Side-chain edits in a minibinder against a YybH family protein

The target was a YybH family protein from Arcobacteraceae, possibly a single domain of it, with this sequence: MKYYNESIINDFKQYTLAWIESFNKGDVEACINAYVDDAVMIVKNVGEFKGKKEISDFLNETTKAAKHIEYSNTNIKVIDEKTVHLDSDWKMNIAEGIITLEEWVKQEEASWKIVQDEFEILKQY

The starting design was a helical minibinder of 67 residues: SWTSTQKKIVLANLIMELKKSEDGARLLEEVQKNPGLTIEEKIEIMSAFAAKSEDGRALLRRLEAMQ

The site combined a target helix, bearing E54, D57, F58 and E61, with strand and loop residues including N45, V46, E48, F49, I121 and Q124. The binder lay against it mainly through helix 1, with R62 and M66 of helix 4 reaching target E61. All structures and outcomes described here were computational predictions, and none came from an assay. Each variant was compared with the baseline, the best design up to that point, and its edits were carried forward only if it improved on that design.

The first variant carried M16D, in helix 1, where the methionine rested against target I121 and Q124. The predicted effect was weaker binding. The variant could not be placed reliably on the target, perhaps because a short, charged aspartate was a poor partner for the hydrocarbon side chain of I121.

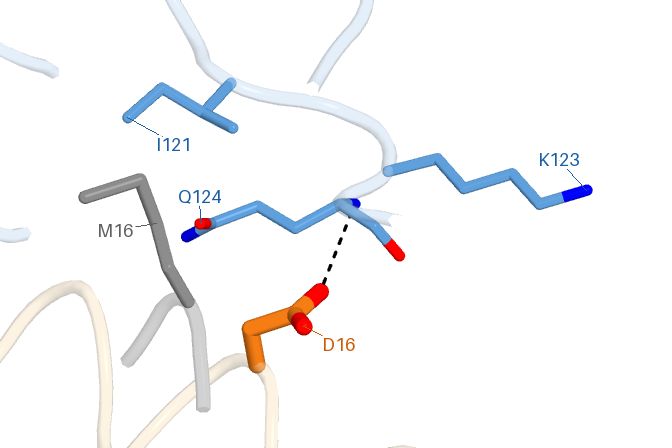
M16D beside target I121, K123 and Q124, with the old side chain in gray, the new one in orange and the target's residues in blue. Only one of the repeated predictions is pictured each time, with dashes for its possible hydrogen bonds; the discussion ignores those that don't recur across predictions.

The next combined I9F and M66I. Binder I9 sat among target F49, D57, F58 and E61, while M66 leaned on E61. With both edits, the binder was expected to bind less tightly, and its position became uncertain. A phenyl ring may have been too large for the space around I9, but the two edits were not tested separately.

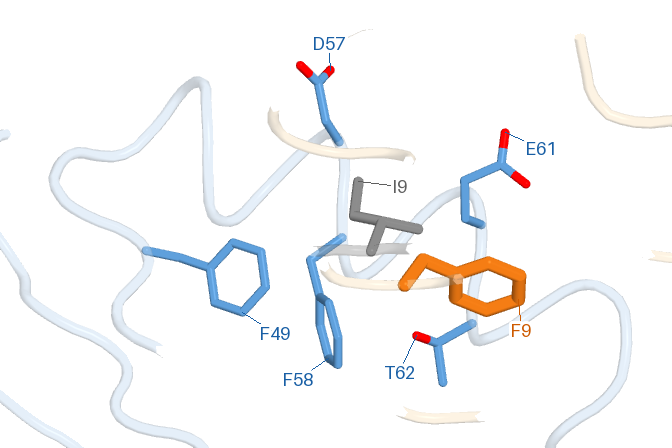
I9F with target F49, D57, F58, E61 and T62.

L11E replaced a helix 1 leucine that only grazed target N45 and V46. The predicted hold on the target loosened, and no dependable binding mode emerged. Slight as the leucine's contact was, a carboxylate may have been unwelcome beside the nonpolar V46.

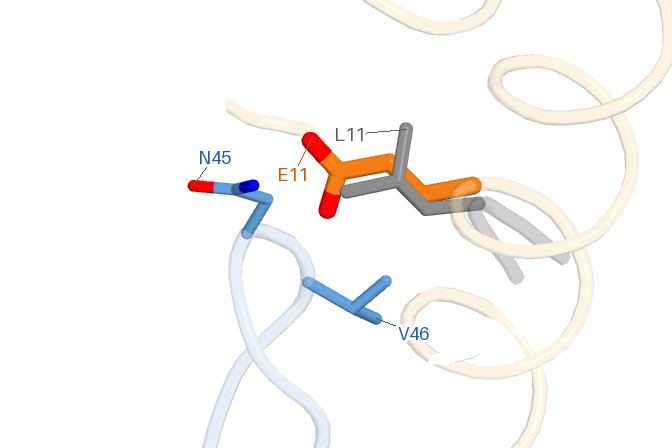
L11E with target N45 and V46.

M16Q returned to the methionine beside target I121 and Q124. On balance, predicted binding was essentially unaffected. Glutamine kept both contacts, and binder Q32 now met target N45. A neutral, flexible side chain of similar length could apparently stand in for methionine, though the baseline stayed as it was.

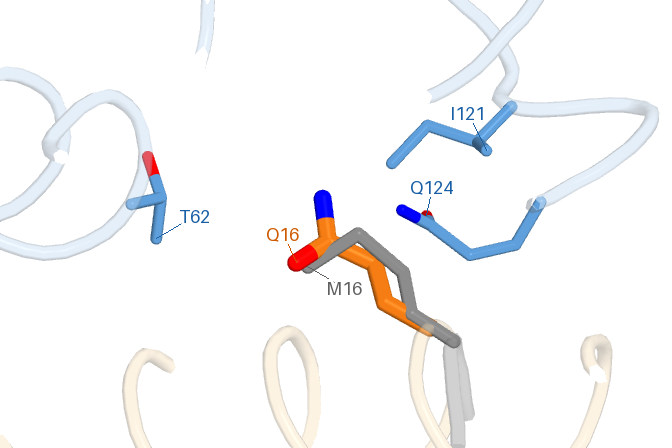
M16Q with target T62, I121 and Q124.

M16L, at the same position, was paired with R62E, which replaced the helix 4 arginine that formed a salt bridge with target E61. Binding was predicted to be about as strong as before. Leucine still lay against I121 and Q124, while E62 found no lasting partner and binder K8 lost its salt bridge to target E54. Either those ion pairs mattered little or the leucine made up for them.

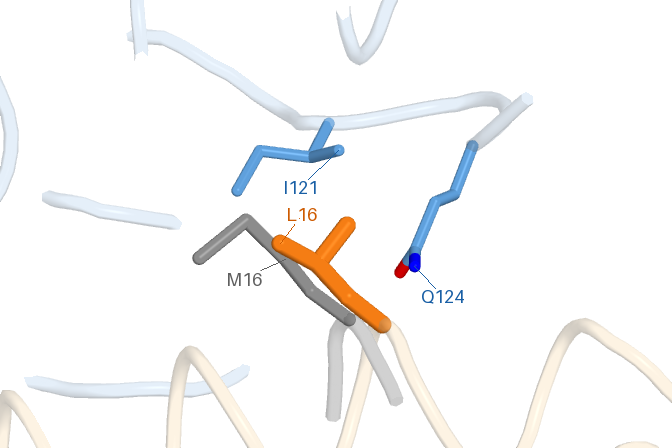
M16L with target I121 and Q124.

A12P altered a helix 1 alanine that sat against target V46. The binder was expected to bind less tightly, and the model gave no trustworthy arrangement of the complex. Proline lacks the backbone NH needed for helical hydrogen bonding, so it probably distorted the helix in the middle of its binding face.

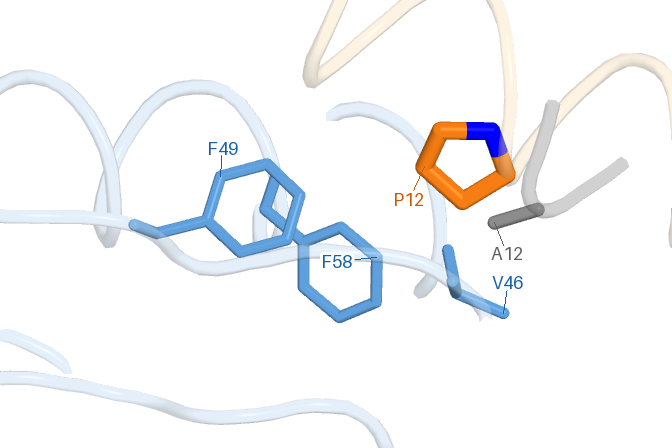
A12P with target V46, F49 and F58.

Another variant joined A25S with R62H. A25, in helix 2, had no regular partner on the target, whereas R62 was ion-paired with target E61. The modelled hold tightened, and both edits entered the baseline. H62 lay against E61 and hydrogen-bonded to it, S25 made no persistent contact, and binder Q32 met target N45. The compact histidine may have suited E61 better than arginine did, but neither edit could be credited alone.

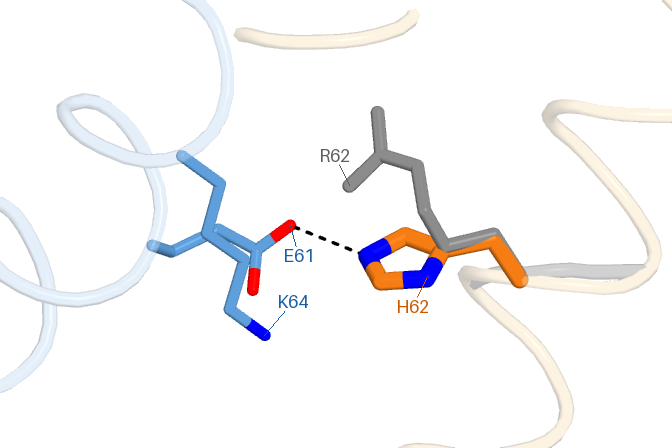
R62H with target E61 and K64.

E29D shortened a helix 2 glutamate that had no consistent contact with the target. The net prediction was little change in binding. Aspartate likewise found no partner, and keeping the same charge at an unengaged position presumably left the interface undisturbed.

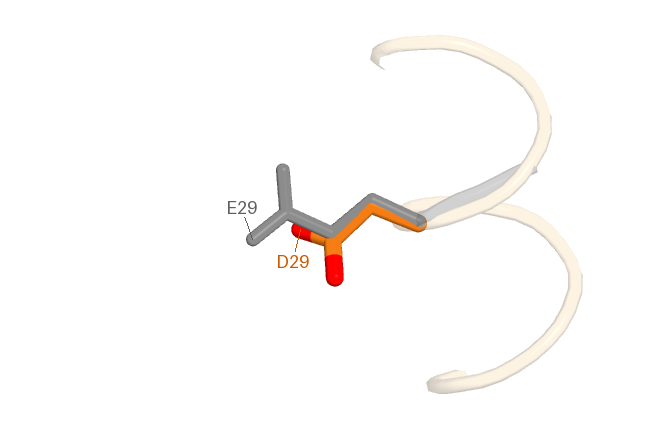
E29D, with no target residue close enough to be drawn.

T5Y changed a threonine early in helix 1 that touched target F49 and E54 and hydrogen-bonded to the latter. The expected effect was weaker binding, and the complex was no longer modelled with confidence. Tyrosine also has a hydroxyl, but carries it beyond a large ring that probably did not fit where threonine had.

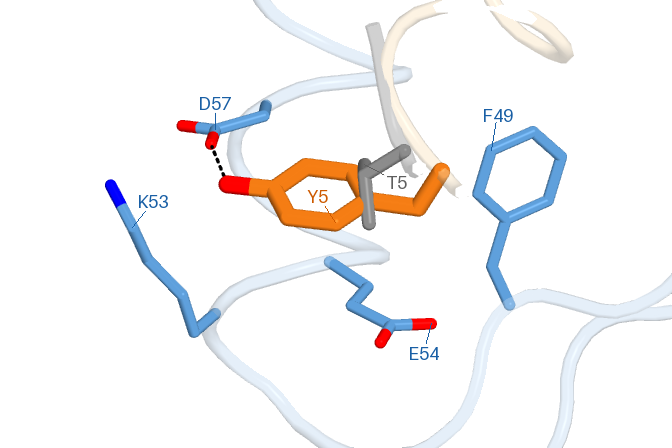
T5Y with target F49, K53, E54 and D57.

K19S removed a lysine near the end of helix 1 that lay against target I121. The binder was expected to bind about as tightly as before, so the lysine stayed. Serine merely brushed target Q124, which suggested that the long side chain had been adding little in this baseline.

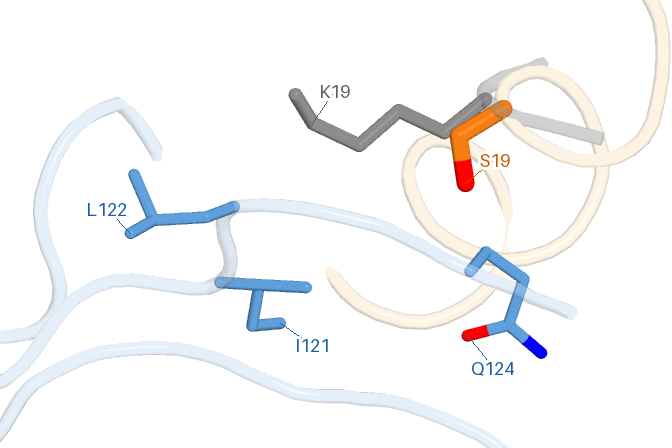
K19S with target I121, L122 and Q124.

M16I put isoleucine in place of the methionine that met target I121 and Q124. The hold was predicted to loosen. Both contacts survived, so they did not explain the loss. Unlike methionine, glutamine and leucine, isoleucine branches at its beta carbon, which may have made it an awkward fit in the helix.

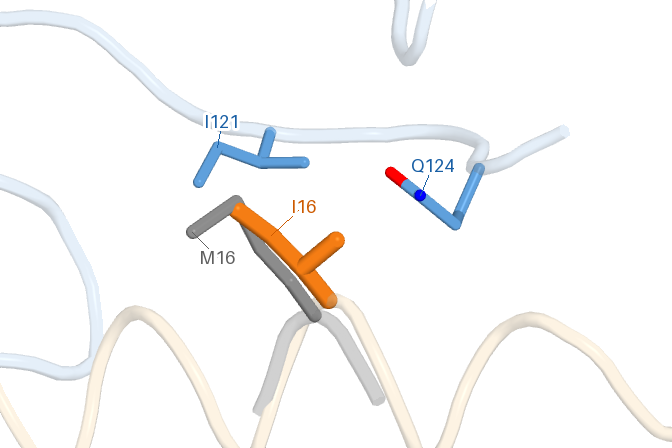
M16I with target I121 and Q124.

W2F and K20Q were then made together. W2, in the loop before helix 1, had no stable contact with the target, while K20 rested on target Q124. The prediction was much poorer binding, with no well-defined placement of the binder. Either edit might have contributed, and this variant alone could not distinguish them.

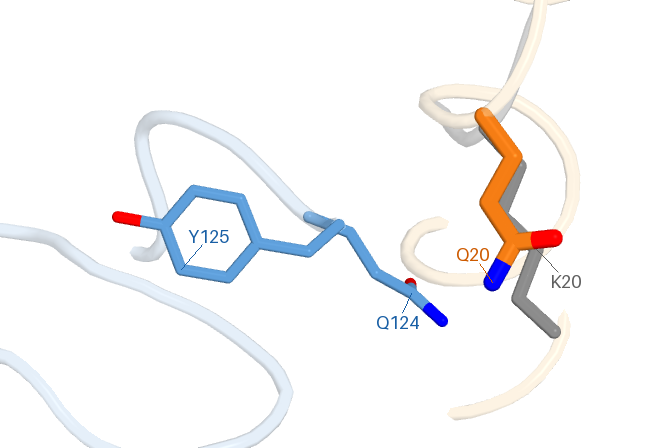
K20Q, from the variant that also carried W2F, with target Q124 and Y125.

K20Q was also made singly, again replacing the lysine beside target Q124. Its computed effect was weaker binding, though less severely so than with the pair. Placement was again uncertain, suggesting that the lysine's reach or charge was useful. The comparison also implied a cost for W2F, possibly within the binder itself, since no target contact accounted for it.

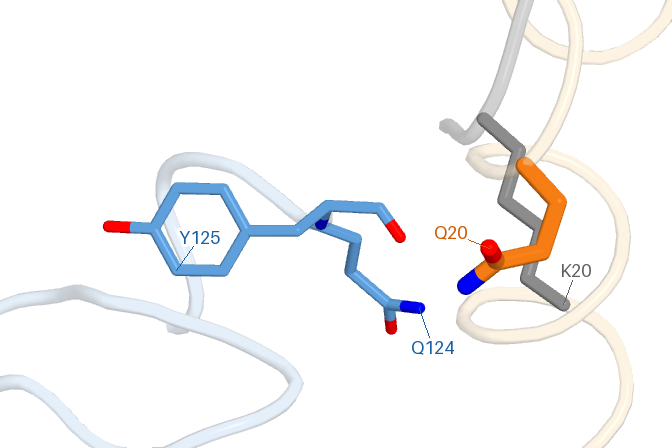
K20Q alone, with target Q124 and Y125.

L11F introduced an aromatic ring at the leucine that lightly touched target N45 and V46. The binder was expected to bind far less tightly, and no credible complex was obtained. Together with L11E, this suggested that the position tolerated neither negative charge nor a rigid ring, whether because of the target's surface or the binder's own packing.

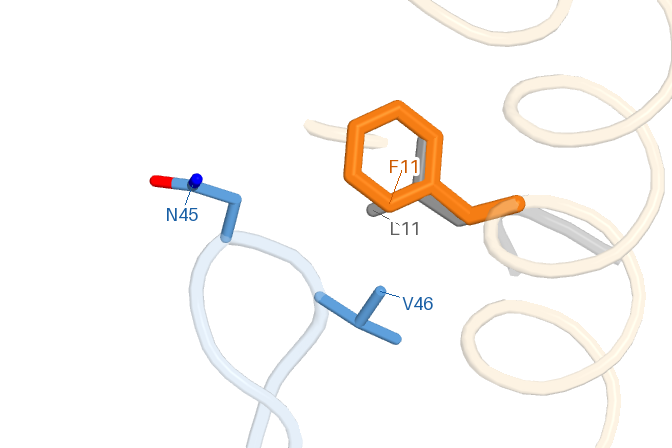
L11F with target N45 and V46.

N13L replaced a helix 1 asparagine that made only glancing contact with target E61. The predicted hold tightened greatly, and L13 joined the baseline. Leucine settled against target E61 and T62, and binder M16 also reached T62. It probably covered the nonpolar parts of these residues, the glutamate's methylenes and the threonine's methyl, while favoring a helix more than asparagine did.

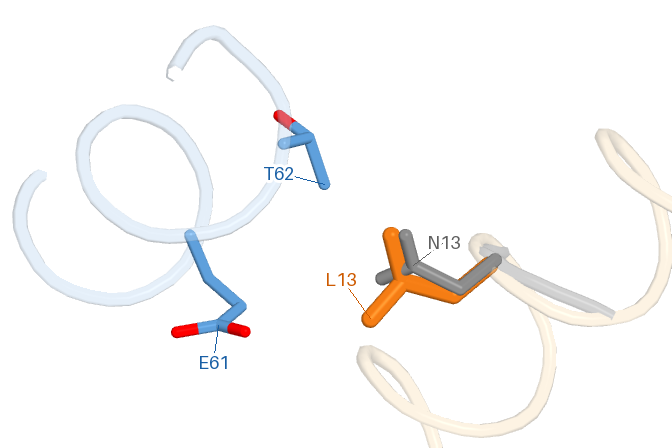
N13L with target E61 and T62.

The following variant combined L13E, at the leucine now against target E61 and T62, with Q32S, at the helix 2 glutamine against target N45. Overall, poorer binding was predicted. E13 brought a negative charge close to E61, S32 scarcely reached N45, and binder T5 lost its hydrogen bond to target E54. Charge repulsion was a plausible cause, although the serine may have shared the blame.

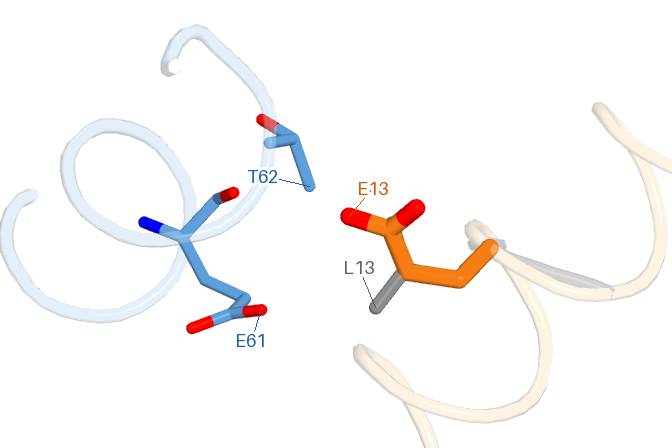
L13E with target E61 and T62.

Q32N shortened the same glutamine beside target N45 by one methylene. The predicted effect was stronger binding, and the edit was carried forward. Asparagine retained the contact with N45, so the contacts offered no clear explanation. A shorter amide may have given up less flexibility on meeting the target.

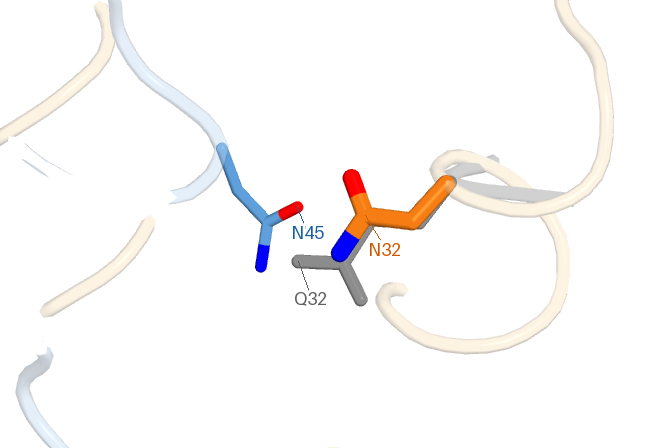
Q32N with target N45.

K19S was tried again, on a baseline that now included L13 and N32, where the lysine both lay against target I121 and hydrogen-bonded to its backbone. This time the binder was expected to bind more tightly, and the serine was kept. S19 formed a backbone-to-backbone hydrogen bond with target Q124. Binder K8 gained contact with V46, I15 with I121 and M16 with I94, while M16 left T62 and Q124, and K20 left Q124. The smaller residue seemed to let helix 1 reseat itself, a benefit that apparently depended on the intervening edits.

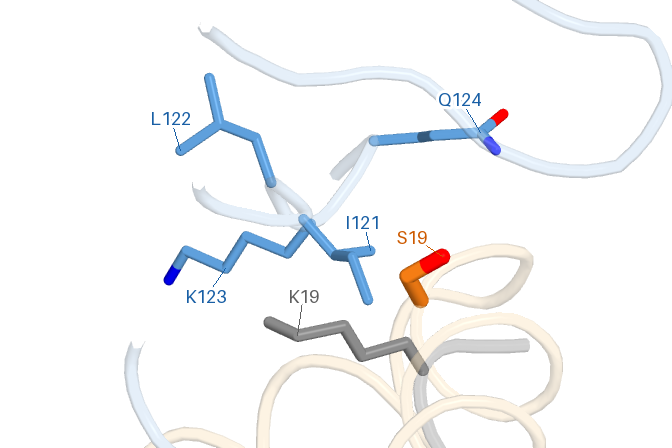
K19S in the later baseline, with target I121, L122, K123 and Q124.

That variant was the best design overall. It carried N13L, K19S, A25S, Q32N and R62H, had a confidently modelled interface and was predicted to bind far better than the starting design. Its sequence was: SWTSTQKKIVLALLIMELSKSEDGSRLLEEVNKNPGLTIEEKIEIMSAFAAKSEDGRALLRHLEAMQ

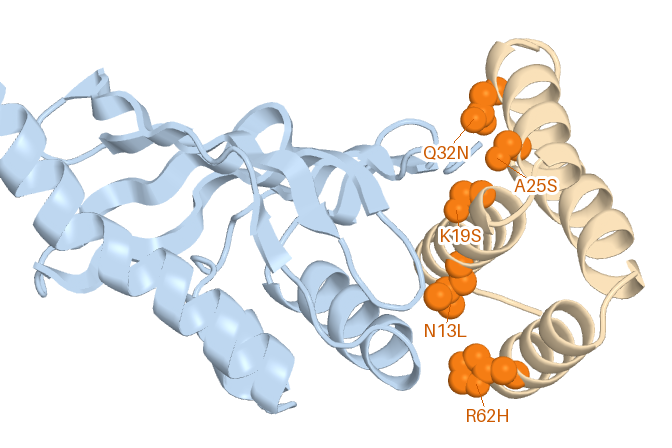
The whole final complex, with the target in pale blue, the binder in pale orange and the side chains that differ from the start as orange spheres.

Against this target, the predictions favored an unbroken helix 1 with closely fitted, mostly nonpolar side chains. At one end, binder T5 met target F49 and E54, and K8 bound the E48 backbone and formed a salt bridge with E54. In the middle, I9 lay against target F49 and F58, and L11 and A12 against V46. Leucine at binder position 13, beside target T62, gave the largest predicted gain. Further along, binder I15 and M16 covered target I121, with position 16 suited to a neutral side chain without beta branching. Serine was favored at 19 in the later baseline, and lysine at 20, where it finally rested on target I94.

At the edges, the favored design had a short amide at binder position 32 against target N45 and a histidine at 62 hydrogen-bonded to target E61, the latter introduced only together with S25. Binder E22, S25 and E29 also came to meet target Y125 or K123, though the value of these contacts was not isolated. The predictions argued against acidic residues at binder positions 11 and 16, proline at 12, isoleucine at 16, glutamine at 20 and aromatic rings at 5 and 11. Less certainly, because they came in paired edits, they also disfavored glutamate at 13 and phenylalanine at 2 and 9.